# Reading replacements in a minibinder for Bacillus subtilis PriA

The target is the helicase ATP-binding domain of the replication restart protein PriA from Bacillus subtilis.

Target sequence: TLDSDEHKVFLLHGVTGSGKTEIYLQSIEKVLAKGKEAIVLVPEISLTPQMVNRFKGRFGSQVAVMHSGLSTGEKYDEWRKIHRKEVRLVVGARSAIFAPFENLGMIIIDEEHESSYKQEEMPRYHAKEVAIKRAEHHSCPVVLGSATPTLESYARAQKGVYELLSL

Starting binder: MSEEIKELIKQIRELIGEADEVIEEIRKKGDSPEAREMVRVLKLAIEVYKEVLEEDGDNLEELKRSRETFAETVGLHRAVQ

Predicted complex (target, then binder):
């Protein structure tokens, strides 16, 4: 259901422990099987070694990780891997939405309700807005995951602008 | 070197200049950790595409892909200004 629509936004509503991460992993598997690429955004505070290892354990060397704990050289190496097509999935914080993938097949924003996805300091942006713009360009879906969706996102799902999926 | 390759190289160099302009615009607006991170991302992109010019400067397919991905990167960062 998540794997072929052009520009479509899904709101994946499920409590912690409901299986959202496994759904992300299974959806990414399908995207990678098509030869396409994926971005997964998580809040910086949630981007733990344990979370990273969930993705690396499933996808091995195909994963680039972009977070504030990386040195400048490590960030350069990850960006270079993306450009050289050595990796096809990035897991990272807000700024990972800018990763230079050629052929995106899916963008996932976990904990979409988190205020940290809005950069309040200049230059201001919302990761969700950039994700939707990129998904339009690449003709791929956006998956917004949350146990506590924002009122705005839930209202958009009620209007049919986003497609609601409940776990 | 074909004319198409020469034109793509020129376009990538122009994008480097555009990225530098965006960096300057960000710096004028402030020096927060968030602004520094955006500048760092753009600088990393510039370094990657400079490497493409040095290592793949005669590779038509790589230059085409690089122009497209770099243009998107610069455009996204400019759009958030």
């Amino acid at each position: 259901t998540l794997d072929s629509d052009e520009h479509k936004v899904f709101l994946l509503h499920g409590v912690t422990g409901s299986g959202k991460t496994e759904i992300y992993l299974q959806s990414i598997e399908k995207v990678l099987a098509k030869g396409k690429e994926a971005i997964v955004l998580v809040p910086e505070i949630s981007l733990t070694p344990q979370m990273v290892n969930r993705f690396k354990g499933r996808f091995g060397s195909q994963v680039a990780v972009m977070h504030s704990g990386l040195s400048t050289g490590e960030k350069y190496d990850e960006w270079r891997k993306i450009h050289r097509k050595e990796v096809r999935l990035v897991v990272g914080a807000r700024s990972a939405i800018f990763a230079p993938f050629e052929n995106l097949g899916m963008i996932i924003i976990d904990e979409e309700h988190e205020s940290s996805y809005k950069q309040e300091e200049m230059p201001r942006y919302h990761a969700k807005e950039v994700a939707i713009k990129r998904a339009e360009h690449h003709s791929c879906p956006v998956v917004l995951g949350s146990a506590t969706p924002t009122l705005e996102s839930y209202a958009r799902a009620q209007k049919g602008v986003y497609e609601l999926l409940s776990l | 070197m074909s004319e198409e390759i020469k034109e793509l190289i020129k376009q990538i160099r122009e994008l480097i200049g555009e990225a530098d302009e965006v960096i300057e615009e960000i710096r004028k607006k402030g020096d927060s950790p968030e602004a520094r991170e955006m500048v760092r991302v753009l600088k990393l992109a510039i370094e990657v595409y400079k490497e493409v010019l040095e290592e793949d400067g005669d590779n038509l397919e790589e230059l085409k892909r690089s122009r497209e991905t770099f243009a998107e990167t610069v455009g996204l960062h400019r759009a958030v200004q």

Every structure and binding outcome here is a computed prediction, not a measurement.

## G30S/E62K

Problem: Determine whether predicted binding rises after G30S/E62K.

Solution: Yes, it rises, and this mutant becomes the working design. Binder loop residue Ser30 reaches target Met122, which glycine did not. On helix 3, binder Glu62 hydrogen-bonded to target His83; Lys62 bonds to that residue's backbone and adds a salt bridge to target Glu102. Either replacement could be responsible.

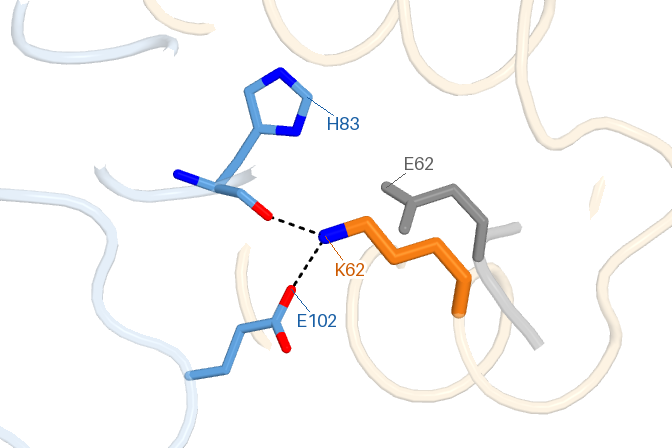
E62K beside target His83 and Glu102, with the old side chain gray, the new one orange and target residues blue. Each close-up shows one of several predicted models, with close polar atoms joined by dashes; only those that persist from model to model count as bonds in the text.

## L44F/E51Y

Problem: Does L44F/E51Y render the binder less effective in the prediction?

Solution: Yes, less effective, so the working design stands. On binder helix 2, Phe44 keeps leucine's contacts with target Lys75, Tyr76 and Trp79 and adds Thr72. Binder Tyr51, however, forfeits glutamate's hydrogen bond to target Tyr76 and salt bridges to Arg80 and Arg84. Removing an acid from beside these arginines is a plausible cost, though neither replacement is tested alone.

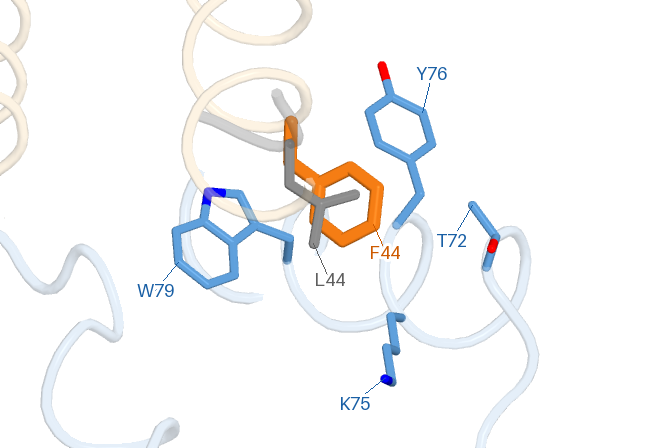
L44F with target Thr72, Lys75, Tyr76 and Trp79.

## E34S/V48L

Problem: I only have budget for mutants predicted to improve binding. Does E34S/V48L qualify?

Solution: It qualifies; predicted binding goes up, and both replacements join the working design. On binder helix 2, Ser34 keeps target Gln119 but leaves Glu121, perhaps easing repulsion between acids. Binder Leu48 keeps target His83 but loses valine's contact with Tyr76. Binder Ala45 gains target Trp79, while binder Lys62 loses its bonds. The contacts do not clearly explain the improvement.

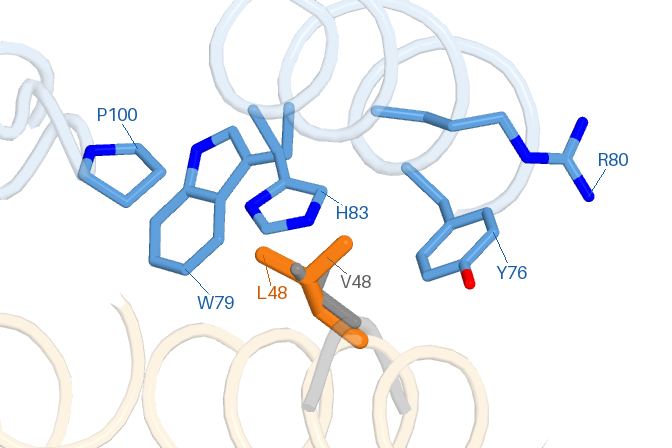
V48L with target Tyr76, Trp79, Arg80, His83 and Pro100.

## E55W/S66K

Problem: Is E55W/S66K worth synthesizing if my goal is tighter binding?

Solution: Probably not; predicted binding looks unchanged, and the mutant is set aside. Binder Trp55 gives up glutamate's salt bridge to target Arg84 and finds no lasting partner. Where binder Ser66 only grazed the target, lysine bonds to the His83 backbone and pairs with Glu102. Gain and loss may cancel.

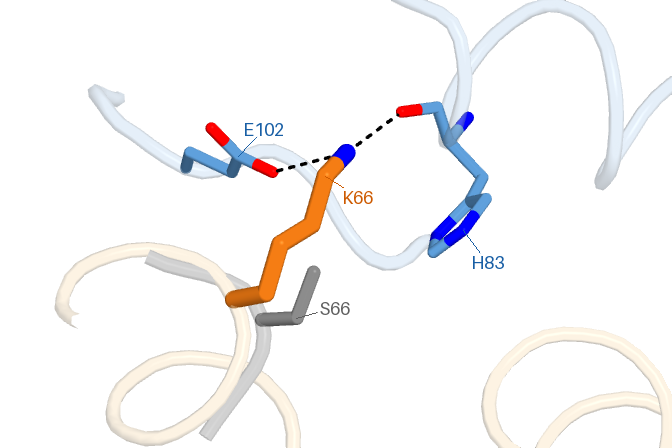
S66K with target His83 and Glu102.

## E72Y

Problem: True or false: E72Y is predicted to outperform the working design.

Solution: False, it is expected to underperform and is dropped. On binder helix 3, Glu72 forms a salt bridge with target Arg134 and a hydrogen bond with His138. Tyrosine loses both, although it still rests against Arg134 and His137 and bonds to the Lys133 backbone. This basic patch apparently prefers an acid.

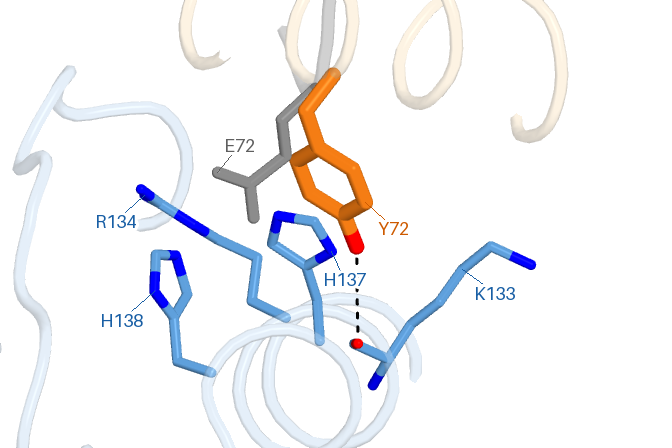
E72Y with target Lys133, Arg134, His137 and His138.

## I26V

Problem: Determine whether predicted binding rises after I26V.

Solution: No, it stays about flat, so the binder keeps Ile26. Both side chains on helix 1 lie against target Pro123, suggesting that the smaller valine suffices for this nonpolar contact.

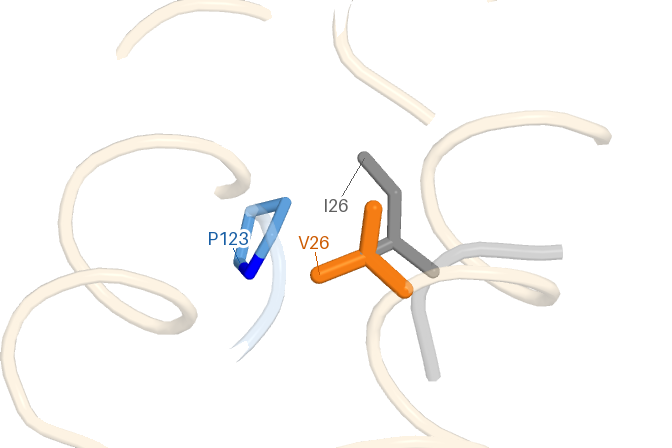
I26V with target Pro123.

## E47Q

Problem: Does E47Q render the binder less effective in the prediction?

Solution: No, more effective, and Gln47 enters the working design. Like glutamate, this helix 2 residue leans on target Tyr76, and neighboring binder Leu48 now reaches that ring too. Glutamine keeps the shape without the charge, which may sit more comfortably against an aromatic surface.

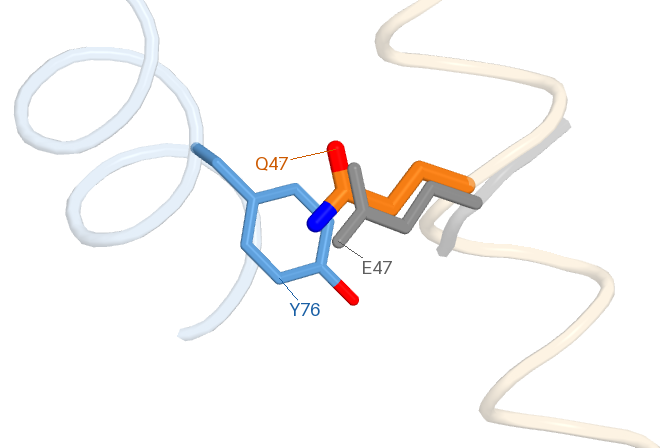
E47Q with target Tyr76.

## E37Y/V80Q

Problem: My budget covers only predicted improvements. Does E37Y/V80Q qualify?

Solution: It doesn't; predicted binding falls sharply, and the working design stands. Binder Glu37 on helix 2 pairs with target Arg94 and hydrogen-bonds to Ser95, whereas tyrosine merely brushes Lys75. Binder Gln80 preserves valine's contact with target Tyr125. The lost polar bonds are the likelier cause, although the replacements are not separated.

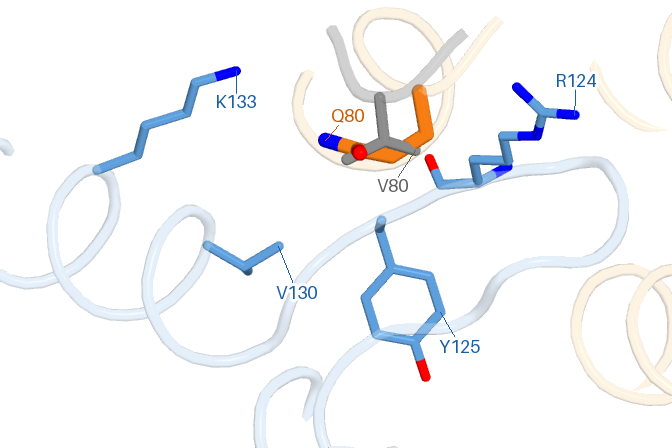
V80Q with target Arg124, Tyr125, Val130 and Lys133.

## Q47Y/T69R

Problem: Is Q47Y/T69R worth synthesizing for tighter binding?

Solution: No, it is predicted to bind worse and is not kept. Binder Thr69 on helix 3 touches target Pro100; arginine adds backbone hydrogen bonds to His83 and Pro100 and a salt bridge to Glu102. Meanwhile binder Tyr47 nearly loses target Tyr76, and binder Glu37 leaves target Ser95 and gains Lys75. New bonds at one site do not guarantee a better interface overall.

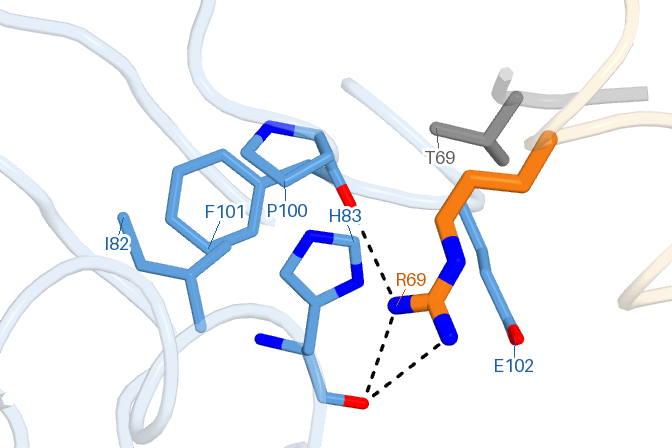
T69R with target Ile82, His83, Pro100, Phe101 and Glu102.

## I26V/L48M

Problem: True or false: I26V/L48M is predicted to outperform the working design.

Solution: False, it is expected to fall far short and is discarded. Binder Val26 scarcely reaches target Pro123. Binder Met48 keeps target His83 and Pro100 but trades leucine's Tyr76 and Arg80 for Trp79, and binder Glu51 and Glu55 both lose target Arg84. Since I26V alone was neutral in an earlier working design, suspicion falls on methionine, whose unbranched chain may fit less well.

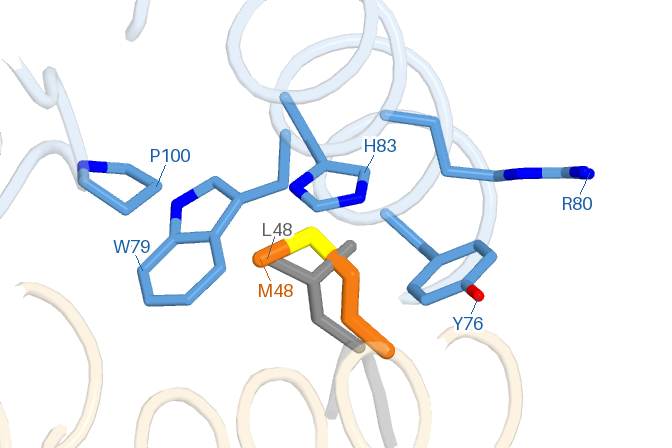
L48M with target Tyr76, Trp79, Arg80, His83 and Pro100.

## Q47F/E55Y

Problem: Determine whether predicted binding rises after Q47F/E55Y.

Solution: No, it falls steeply, so neither replacement stays. Binder Phe47 still meets target Tyr76, but binder Tyr55 loses the salt bridge to target Arg84, as does binder Glu51. E55W/S66K lost the bridge from position 55 without a net penalty, so the ring at 47 or the wider loss around Arg84 may matter here.

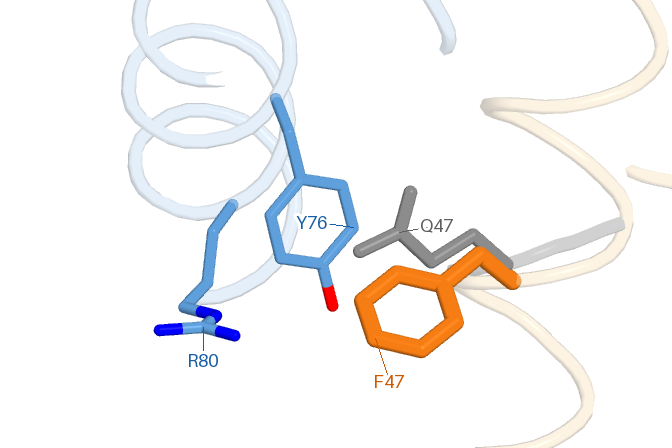
Q47F with target Tyr76 and Arg80.

## L48F/E51R

Problem: Does L48F/E51R render the binder less effective in the prediction?

Solution: Yes, less effective, and the working design is retained. Binder Phe48 exchanges target Pro100 for Trp79. Binder Arg51 loses glutamate's bonds to target Tyr76, Arg80 and Arg84, and brings positive charge toward those arginines. Repulsion is a reasonable inference, but phenylalanine may contribute too.

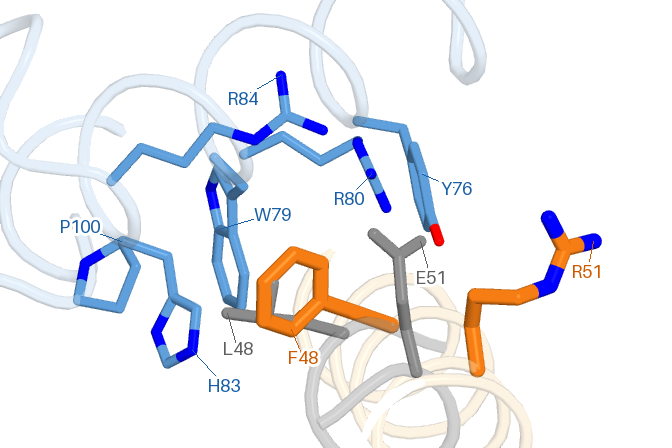
L48F/E51R with target Tyr76, Trp79, Arg80, His83, Arg84 and Pro100.

## Q47V

Problem: I can fund only mutants predicted to bind better. Does Q47V qualify?

Solution: It doesn't; predicted binding drops a long way, and the binder keeps Gln47. Valine still touches target Tyr76, but the neighbors suffer: binder Leu44 loses target Trp79, binder Leu48 loses target Pro100, and binder Glu51 loses target Arg84. A short, beta-branched residue is a poorer helix former and may unsettle this stretch.

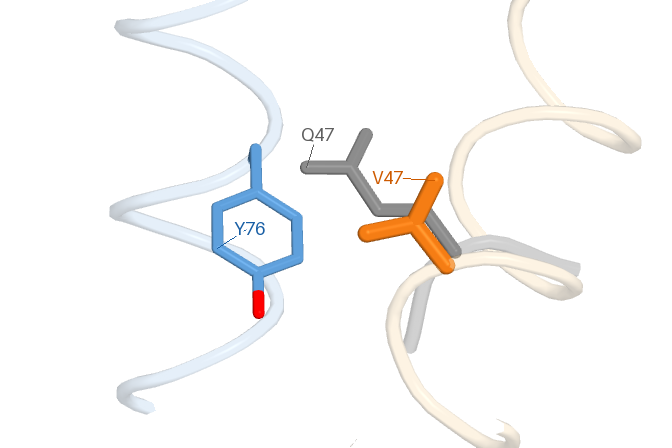
Q47V with target Tyr76.

## P33N/V80D

Problem: Is P33N/V80D worth synthesizing if I want tighter binding?

Solution: Probably not; predicted binding is about the same, so it is passed over. Binder Pro33 only skimmed target Glu121, and asparagine has no stable partner. Binder Asp80 loses valine's contact with target Tyr125. That contact thus seems dispensable, which strengthens the case against Tyr37 in E37Y/V80Q.

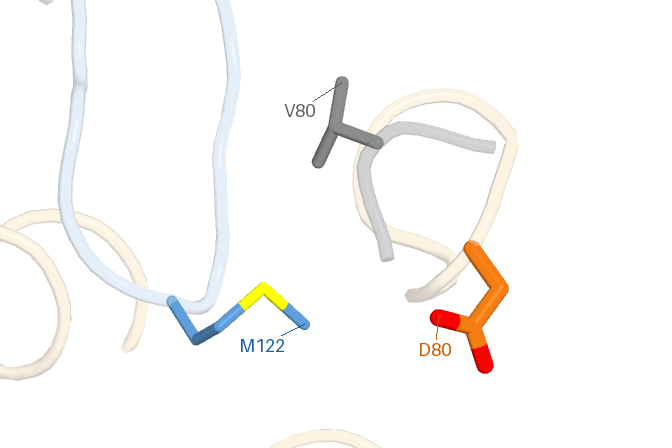
V80D with target Met122, the old binder superimposed on the new pose.

## Y49Q/E72Q

Problem: True or false: Y49Q/E72Q is predicted to outperform the working design.

Solution: False, it is expected to do far worse and is dropped. Binder Gln72 keeps target His137 and His138 but loses the Arg134 salt bridge, echoing E72Y. Binder Gln49 loses tyrosine's faint contact with target Pro100, and binder Leu76 leaves target Phe98. The missing charge probably matters, though tyrosine might also support the binder's own fold.

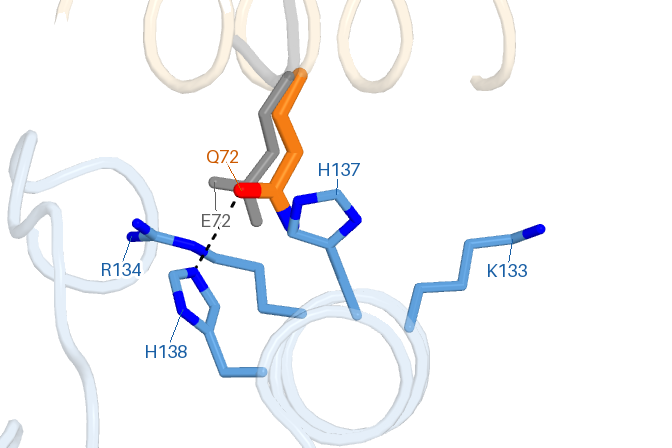
E72Q with target Lys133, Arg134, His137 and His138.

## S34N/L48F

Problem: Determine whether predicted binding rises after S34N/L48F.

Solution: No, it falls markedly, and the working design stands. Binder Asn34 swaps serine's hydrogen bond to target Gln119 for bonds to Arg94 and the Pro123 backbone. Binder Phe48 again trades target Pro100 for Trp79, while binder Val41 loses Trp79 and binder Glu51 loses target Arg84. Both Phe48 mutants fare worse, hinting that the ring is too bulky, though it is never tested alone.

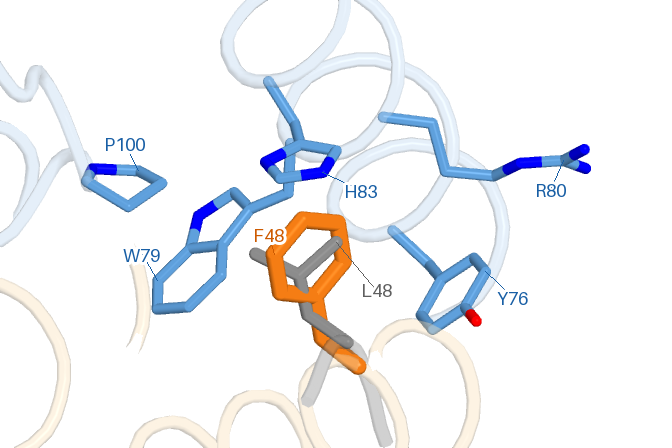
L48F with target Tyr76, Trp79, Arg80, His83 and Pro100.

## A79L

Problem: Does A79L render the binder less effective in the prediction?

Solution: No, about equally effective, and the binder keeps Ala79. Near the end of helix 3, alanine and leucine alike only graze target Lys133, so the extra bulk seems to find nothing to grip.

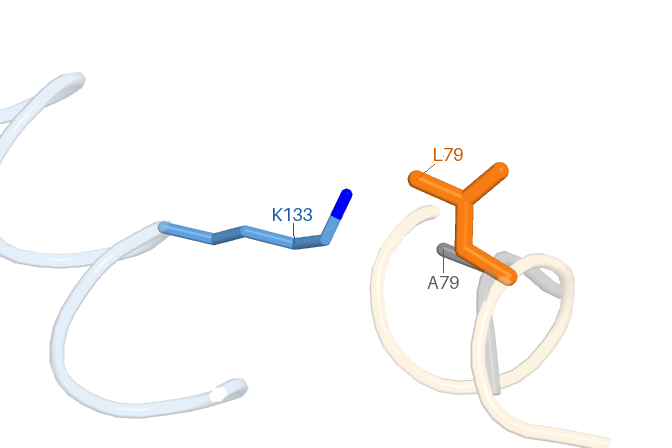
A79L with target Lys133.

## L76F

Problem: With budget only for predicted gains, does L76F qualify?

Solution: It doesn't; predicted binding goes down, and leucine stays. Binder Leu76 on helix 3 nestles among target Phe98, Val130, Lys133 and Arg134. Phenylalanine holds none of these contacts, and distant binder Ser30 loses its hydrogen bond to the target Met122 backbone. The rigid ring probably does not fit and shifts the binder.

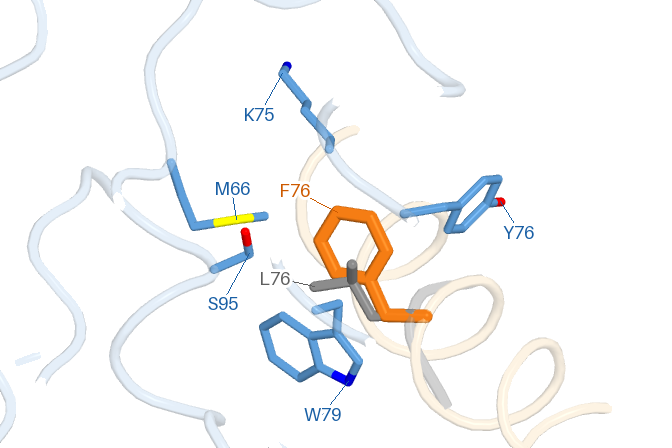
L76F with target Met66, Lys75, Tyr76, Trp79 and Ser95, the old binder superimposed on the new pose.

## What this target wants from a binder

The best design carries G30S/E34S/E47Q/V48L/E62K. It is predicted to bind far better than the starting binder, with a confidently modelled interface.

Final binder: MSEEIKELIKQIRELIGEADEVIEEIRKKSDSPSAREMVRVLKLAIQLYKEVLEEDGDNLEKLKRSRETFAETVGLHRAVQ

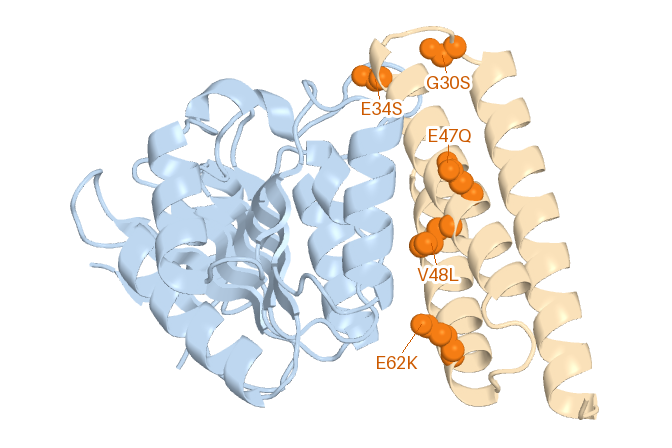
The whole final complex, with the target pale blue, the binder pale orange and side chains that differ from the start as orange spheres.

The predictions favor a nonpolar center of moderately sized side chains. Binder Met38, Val41, Leu44 and Ala45 cover target Trp79, Phe98 and their neighbors. Binder Leu48 sits among target Tyr76, Arg80, His83 and Pro100, and binder Leu76 against target Phe98 and Val130. Mutants with phenylalanine at either leucine, or methionine at 48, fare worse.

Around that center, the predictions favor acids facing the target's arginines: binder Glu37 at Arg94, Glu51 at Arg80 and Arg84, and Glu72 at Arg134. Every mutant that removes one of these acids is predicted to bind worse, although only position 72 is tested alone. Beside target Tyr76, binder position 47 does best with neutral, flexible glutamine, which beats glutamate and valine; mutants with aromatic rings there also lose ground.

Serines at binder positions 30 and 34 suit the target loop from Gln119 to Met122, though both arrive with other replacements, and binder Lys62 has no lasting contact in the final model. Binder positions 26, 33, 79 and 80 appear more tolerant. Above all, the predictions favor keeping the fitted leucines and paired charges, and avoiding extra bulk that gains a local contact while loosening its neighbors.